# Fitting a Minibinder to a DUF2507 Domain-Containing Protein

How do you cover a greasy surface without stranding the charges around it? This site on a DUF2507 domain-containing protein from Bacillaceae poses that problem: its helices display leucine, isoleucine and aromatic rings among acidic and basic side chains.

Target sequence: MEENANNYASFSYTLLRNTLIPELLGKEEADIMYWGGKTIARKYRAEDLQDIVSFFNQAGWGELKIAKEKRREYHFDFILPPTTEHQSIDRHLEAGFLAEQIENLKGKTAETYIIEKRNHITFEVHWDR

Starting binder, 77 residues: SRRRRDGRYTPEEQRRYENAFEDAVLALALLFKYLADPGSLSDGERESLRRIARLGREEYGFRPVFVRALERVGNAQ

In silico complex, binder last:
Amino acid sequence: MEENANNYASFSYTLLRNTLIPELLGKEEADIMYWGGKTIARKYRAEDLQDIVSFFNQAGWGELKIAKEKRREYHFDFILPPTTEHQSIDRHLEAGFLAEQIENLKGKTAETYIIEKRNHITFEVHWDR
Amino acid sequence: SRRRRDGRYTPEEQRRYENAFEDAVLALALLFKYLADPGSLSDGERESLRRIARLGREEYGFRPVFVRALERVGNAQ
């Protein structure tokens, strides 16, 4: 029962992200979703990095791990479920969310870059001095 | 945009993309409300659908099928 419900919810989520959203938003989808992620972050303000990790799990986005902390950068590894559907989702919503949350925590303008790796995605969040 | 973060988005582009996201969310919520109960939409909610349809066509770049759905529901009695 519970595993079945999780499978259905996960598949429904991938349909929304891979099929519905692109058919509504059109060619500007990536930019709309990036800034939309920032609006979500303003509604669900994180107080620290662990809050961000917890939100990714609660939202069903995926598992986020803090990989590196540098002077003006955070690197987050984003672990995807091993299905093709999850791996094909455009991640600009998550990138914008991260940028806004880090901007709030650091008090500096931040930007997220999406780096595709062999088995995961890395979000590199950079902020200004 | 890839080279310089400061020049990627003008303030107007930022407002437009944020408005597009929020209006798309509102539009979908109102479409689902209509599907559940066609008589449930207020005049103000129908006006919102018409506004979002216009902006979707003129400013946001929404797909035509989405714009048409918003117009049909916004103009329904």

Every structure and effect on binding here is computed, not measured. Target residues are always marked "target"; all others are the binder's. Each trial modifies the best design so far, the incumbent, and replacements carry forward only where stated.

## Trial 1: R to P at positions 2 and 5

Problem: In the opening loop, R2 makes no lasting contact and R5 grazes target T109 and A110. Are two prolines beneficial, detrimental or neutral?

Solution: Neutral, by prediction. Neither proline engages the target. R8 loses its salt bridge to target E111, suggesting that this pairing is dispensable.

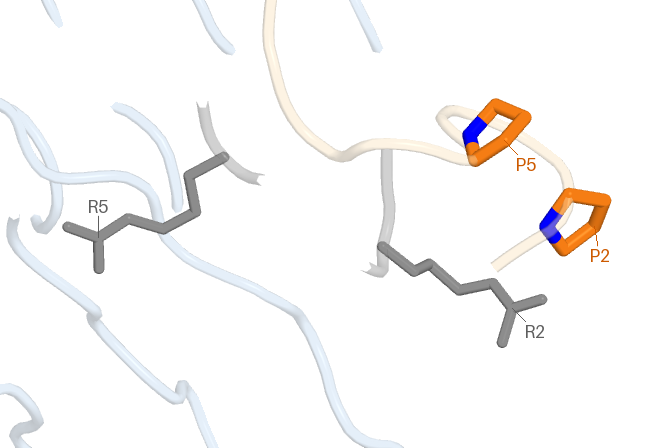
R to P at positions 2 and 5, overlaid on the new pose: old side chains gray, new orange, and target residues blue when near enough to draw. Throughout, dashed lines are the polar contacts of just the one model drawn; the description keeps to bonds found in a majority of the models.

## Trial 2: E to K at position 18, F to V at position 21

Problem: In helix 1, E18 touches target W35 and T39 and pairs with target R42; F21 nestles among target I32, M33, G36, I40 and L93. Do these replacements damage binding?

Solution: They do; predicted binding suffers. K18 retains only target W35, and V21 reaches only target I32, W35 and G36. Charge reversal and lost bulk may both contribute.

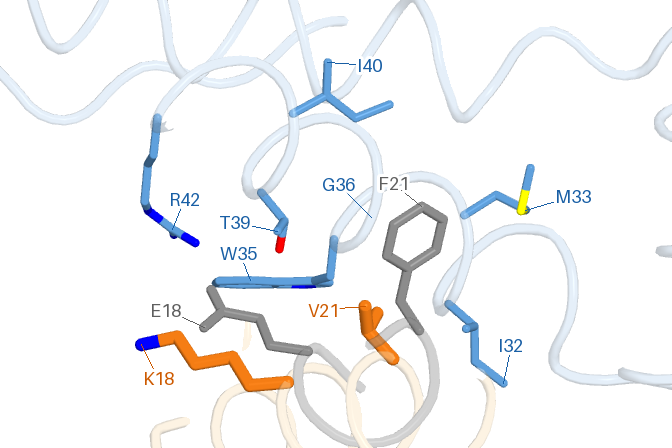
E to K at position 18 and F to V at 21, with target I32, W35 and R42.

## Trial 3: R to E at position 72, G to A at position 74

Problem: Neither helix 3 residue engages the target. Is it true that these replacements leave binding unaffected?

Solution: Yes, essentially, in the model. Contacts shift elsewhere, but E72 and A74 remain outside the interface.

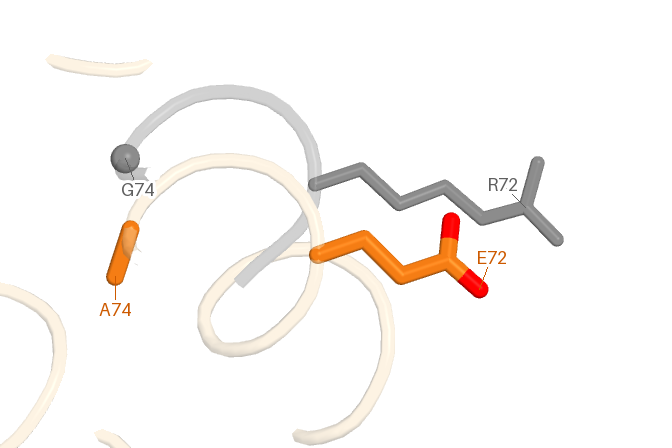
R to E at position 72 and G to A at 74.

## Trial 4: Y to R at position 17, F to K at position 66

Problem: Y17 in helix 1 hydrogen-bonds to target E28 and lies against target D31, I32 and W35. F66 in helix 3 touches target L24. Does trading both rings for cations sacrifice strength?

Solution: Yes, predicted strength is sacrificed, although R17 and K66 form salt bridges to target E28 and E23, respectively. Ion pairs may not repay the altered packing, but neither replacement can be blamed alone.

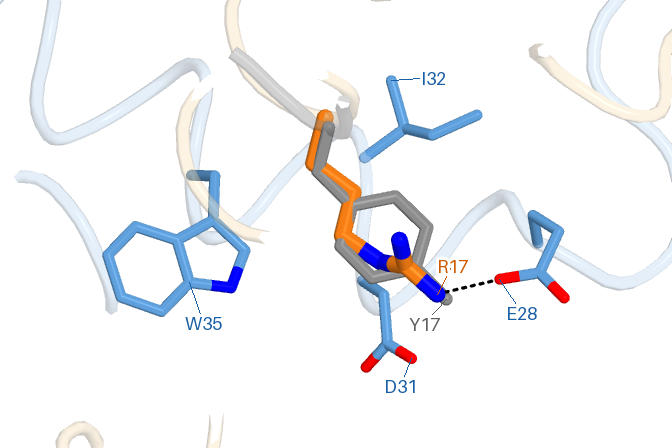
Y to R at position 17, with target E28, D31, I32 and W35.

## Trial 5: R to E at position 5, A to E at position 20

Problem: R5 skims target T109 and A110; A20 in helix 1 rests on target I32. Are two glutamates beneficial, detrimental or neutral?

Solution: Strongly detrimental, by prediction. The binder cannot be placed reliably, so its contacts are unknown. Forcing a carboxylate against target I32 is one plausible cause.

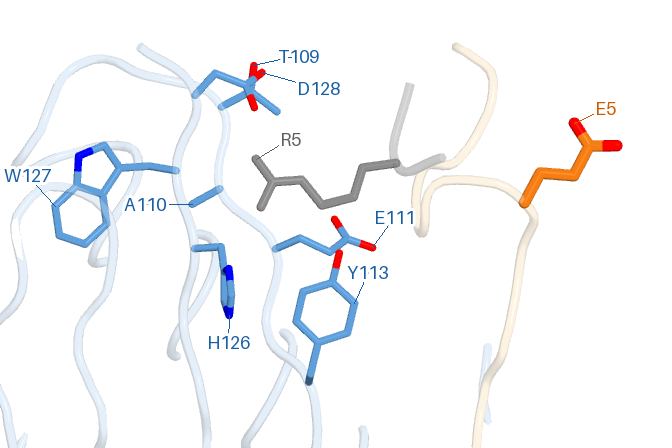
R to E at position 5, overlaid on the earlier pose, with target T109, A110 and E111.

## Trial 6: A to W at position 24

Problem: A24 in helix 1 hardly reaches target L25. Does a bulky tryptophan damage binding?

Solution: It doesn't; modelled binding is stable. W24 meets target I21, L24 and L25, but E18 leaves target T39 and F21 leaves target L93. Gains and losses probably cancel.

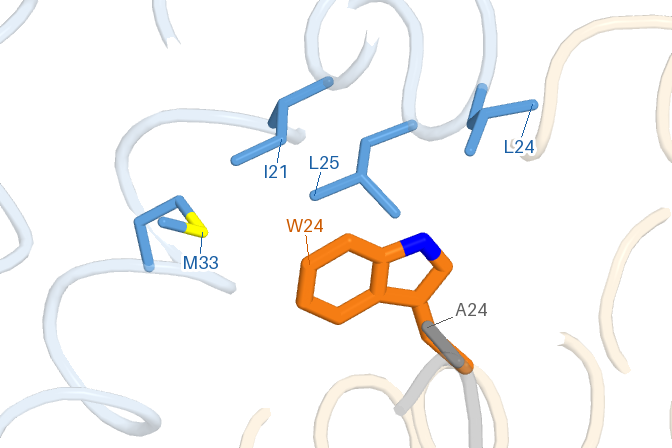
A to W at position 24, with target I21, L24 and L25.

## Trial 7: Q to I at position 14, Y to H at position 60

Problem: Q14 in helix 1 leans on target W35; Y60 in helix 2 brushes target L25, E28 and I32. Is binding unaffected by these replacements?

Solution: No, predicted binding drops. I14 still touches target W35, and H60 brushes target E28 and I32. These small differences leave the drop unexplained.

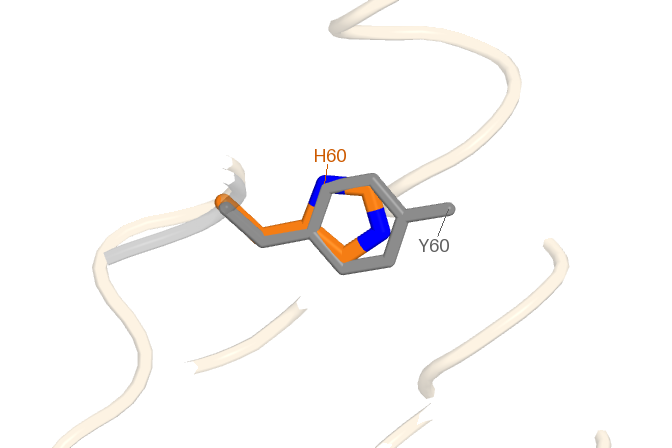
Y to H at position 60.

## Trial 8: R to M at position 3, L to A at position 35

Problem: Neither R3 in the opening loop nor L35 in helix 1 holds the target. Do these replacements sacrifice strength?

Solution: No, computed strength improves, and both enter the incumbent. Neither new residue makes lasting contact. Y9 gains target Y34 while R8 loses its bridge to target E111, so the benefit may be indirect.

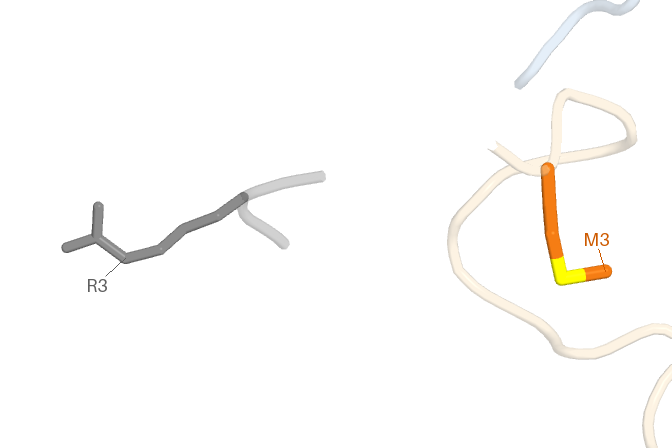
R to M at position 3, with the old binder overlaid on the new pose.

## Trial 9: F to I at position 62, F to K at position 66

Problem: F62, in the loop before helix 3, covers target L25, and F66 covers target L24. Is this pair of replacements beneficial, detrimental or neutral?

Solution: Severely detrimental, the model predicts. I62 shifts to target L24 and K66 to target E23, while Y17 loses its hydrogen bond to target E28. Removing both rings probably leaves the target's leucines poorly covered.

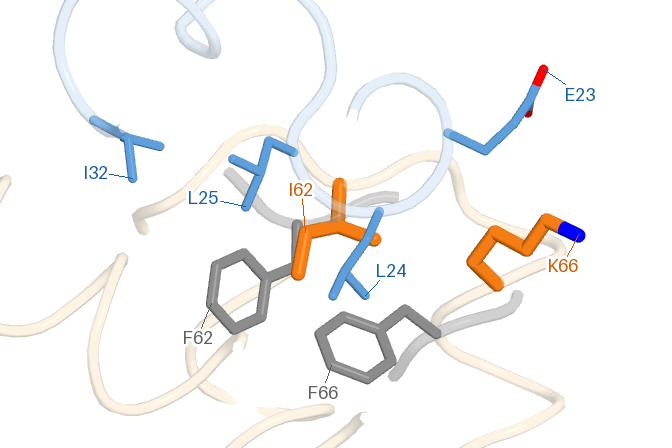
F to I at position 62 and F to K at 66, with target E23, L24 and L25.

## Trial 10: A to V at position 20

Problem: The methyl group of A20 sits against target I32. Does valine damage binding?

Solution: It does; predicted binding suffers greatly. V20 still touches target I32, and R16 even gains a bridge to target E28. Given the earlier glutamate result, this spot probably has little room beyond a methyl group.

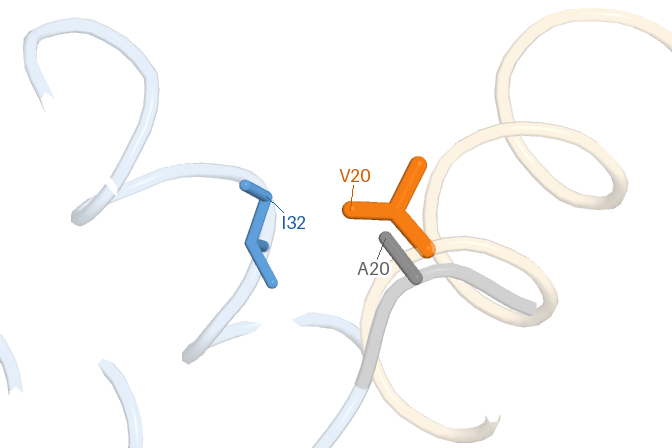
A to V at position 20, with target I32.

## Trial 11: D to E at position 6, R to Q at position 8

Problem: Loop residues D6 and R8 only graze target E111. Is it true that these replacements leave binding unaffected?

Solution: No, predicted binding rises, and both join the incumbent. E6 hydrogen-bonds to target Y34, lies against target W35, pairs with target K38 and makes a backbone hydrogen bond to target E111. M3 now reaches target Y34 and H92, and R5 hydrogen-bonds to target Y113. The longer acid seems to anchor the loop, although Q8, without lasting contacts, may also help.

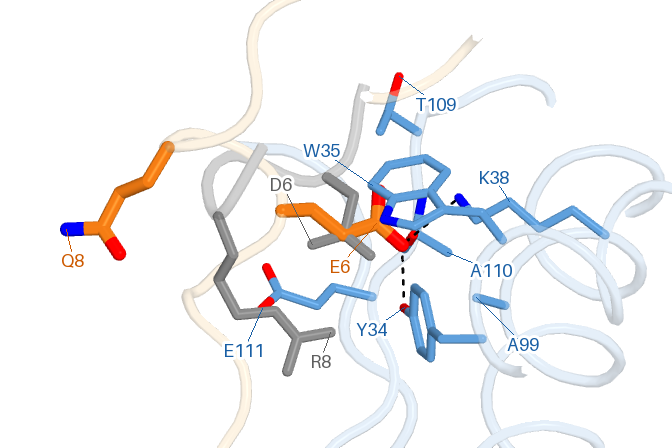
D to E at position 6 and R to Q at 8, with target Y34, K38 and E111.

## Trial 12: R to P at position 2, E to D at position 6

Problem: R2 has no regular partner; E6 engages target Y34, W35, K38 and E111. Do proline and a shorter acid sacrifice strength?

Solution: Yes, much predicted strength is lost. P2 stays unengaged, and D6 keeps those contacts but brings its charge near target E111. Repulsion is plausible, though proline, tolerated earlier, could hinder the now anchored loop.

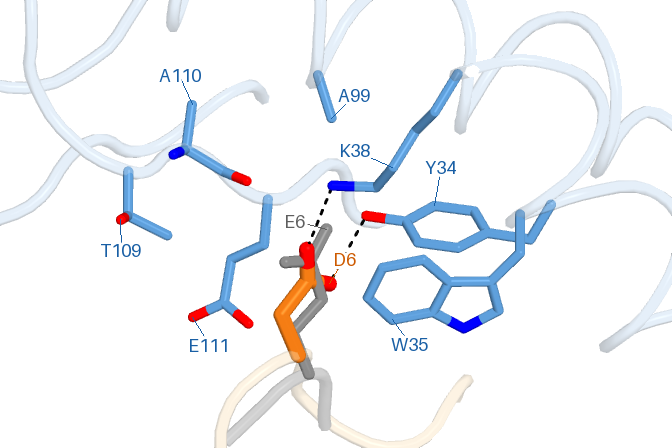
E to D at position 6, with target Y34, K38 and E111.

## Trial 13: R to K at position 4

Problem: Loop residue R4 has no persistent target partner. Is lysine beneficial, detrimental or neutral?

Solution: Detrimental, by prediction. K4 keeps the charge and likewise lacks a partner, so contacts offer no explanation.

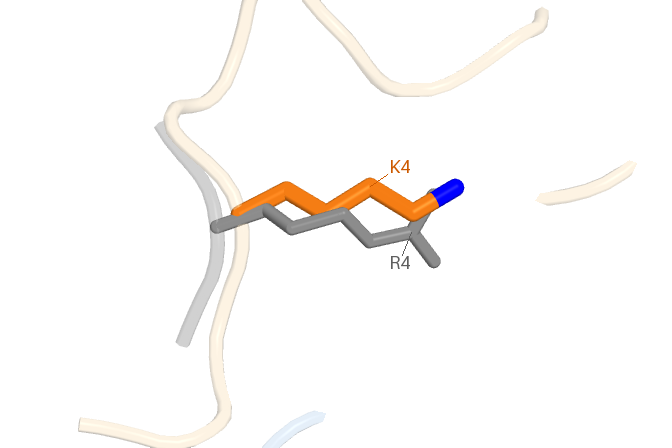
R to K at position 4.

## Trial 14: P to E at position 64, R to E at position 72

Problem: Both helix 3 residues lie outside the interface. Do glutamates here damage binding?

Solution: They don't; computed binding holds, probably because neither acid engages the target.

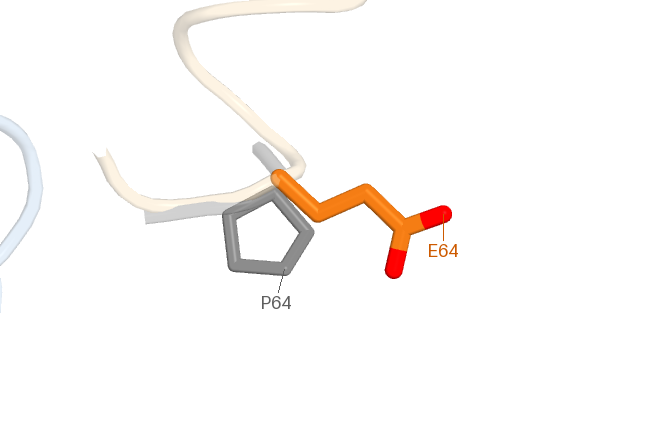
P to E at position 64.

## Trial 15: E to V at position 18, A to L at position 24

Problem: E18 meets target W35, T39 and R42, while A24 skims target L25. Do greasier side chains leave binding unaffected?

Solution: No, predicted binding drops. Binder L24 reaches target L24 and L25, but V18 keeps only target T39. As in trial 2, losing the salt bridge to target R42 is a likely cost.

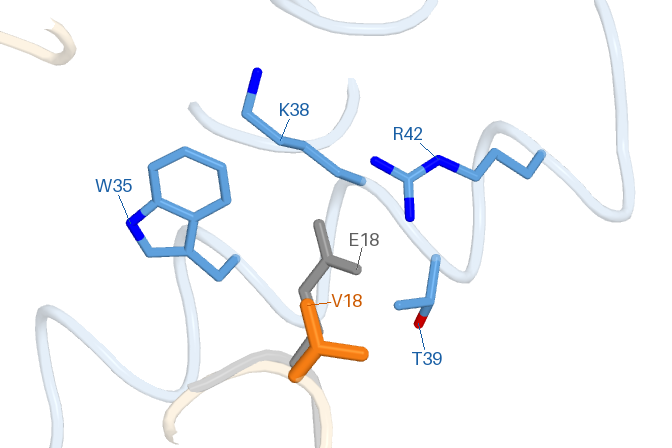
E to V at position 18, with target W35, T39 and R42.

## Trial 16: F to I at position 62, F to R at position 66

Problem: F62 and F66 still cover target L25 and L24, respectively. Do isoleucine and arginine sacrifice strength?

Solution: Yes, modelled strength falls sharply. R66 touches target E23 and L24, but I62 scarcely reaches target L24, and R63 loses its backbone hydrogen bond to that residue. The loop appears to loosen.

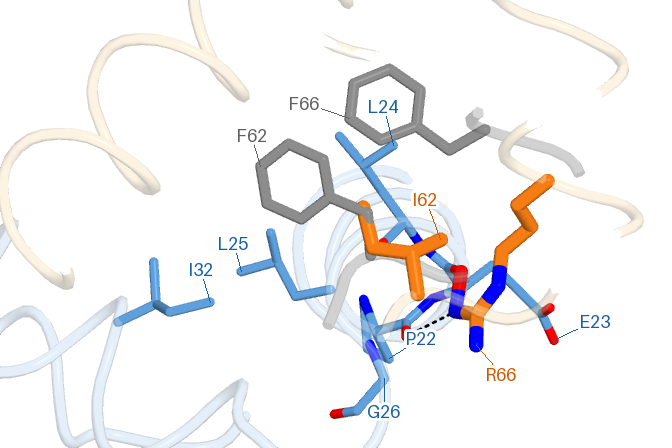
F to I at position 62 and F to R at 66, with target E23, L24 and L25.

## Trial 17: F to K at position 66

Problem: F66 rests on target L24. Is lysine alone beneficial, detrimental or neutral?

Solution: Beneficial, by prediction, and it enters the incumbent. K66 retains target L24 and forms a salt bridge to target E23, while F62 gains target L24 and F32 gains target L20. Lysine probably suits this boundary by combining a hydrocarbon stem with a charged tip. Its earlier setbacks now point toward the accompanying replacements at positions 17 and 62, although those incumbents differed.

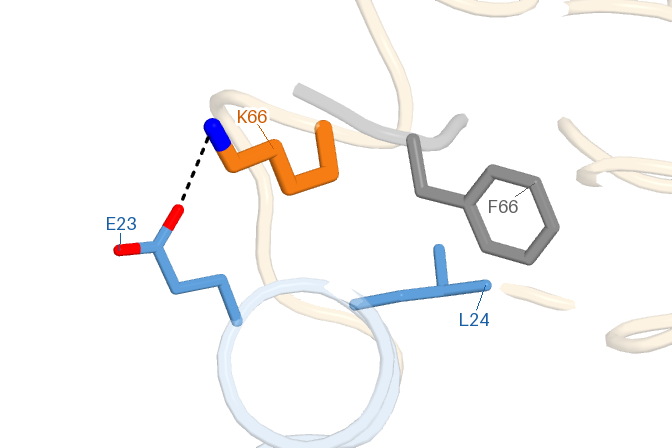
F to K at position 66, with target E23 and L24.

## The resulting design

The overall best carries M3, E6, Q8, A35 and K66. It is predicted to bind far better than the start, with a confidently modelled interface.

Final sequence: SRMRREGQYTPEEQRRYENAFEDAVLALALLFKYAADPGSLSDGERESLRRIARLGREEYGFRPVKVRALERVGNAQ

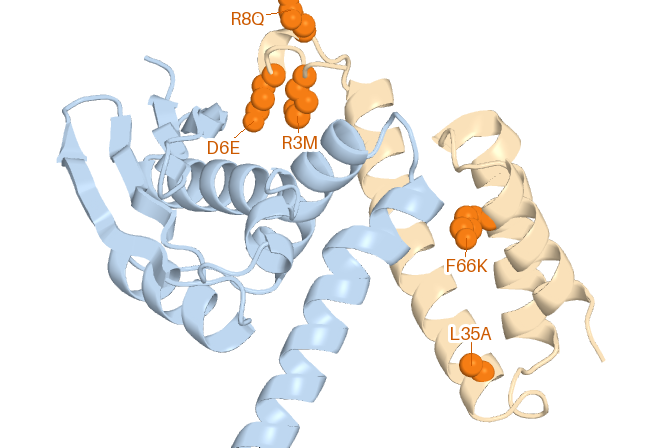
The final complex, with the target pale blue, the binder pale orange and replaced side chains as orange spheres.

## What does this target want?

The predictions favor a hydrophobic centre: Y17 against target I32 and W35, a small A20 against target I32, a bulky F21 reaching target M33, I40 and L93, and an aromatic F62 over target L24 and L25.

Around it, they favor matched charges: E6 for target K38, E18 for target R42 and K66 for target E23. Hydrogen bonds from Y9 to target D31 and from the R63 backbone to target L24 complete the rim.

They disfavor enlarging position 20 and, on evidence from paired replacements, shortening E6, removing the acid at 18, or losing the rings at 17, 21 and 62. Extra hydrophobic bulk at position 24 brings no predicted gain.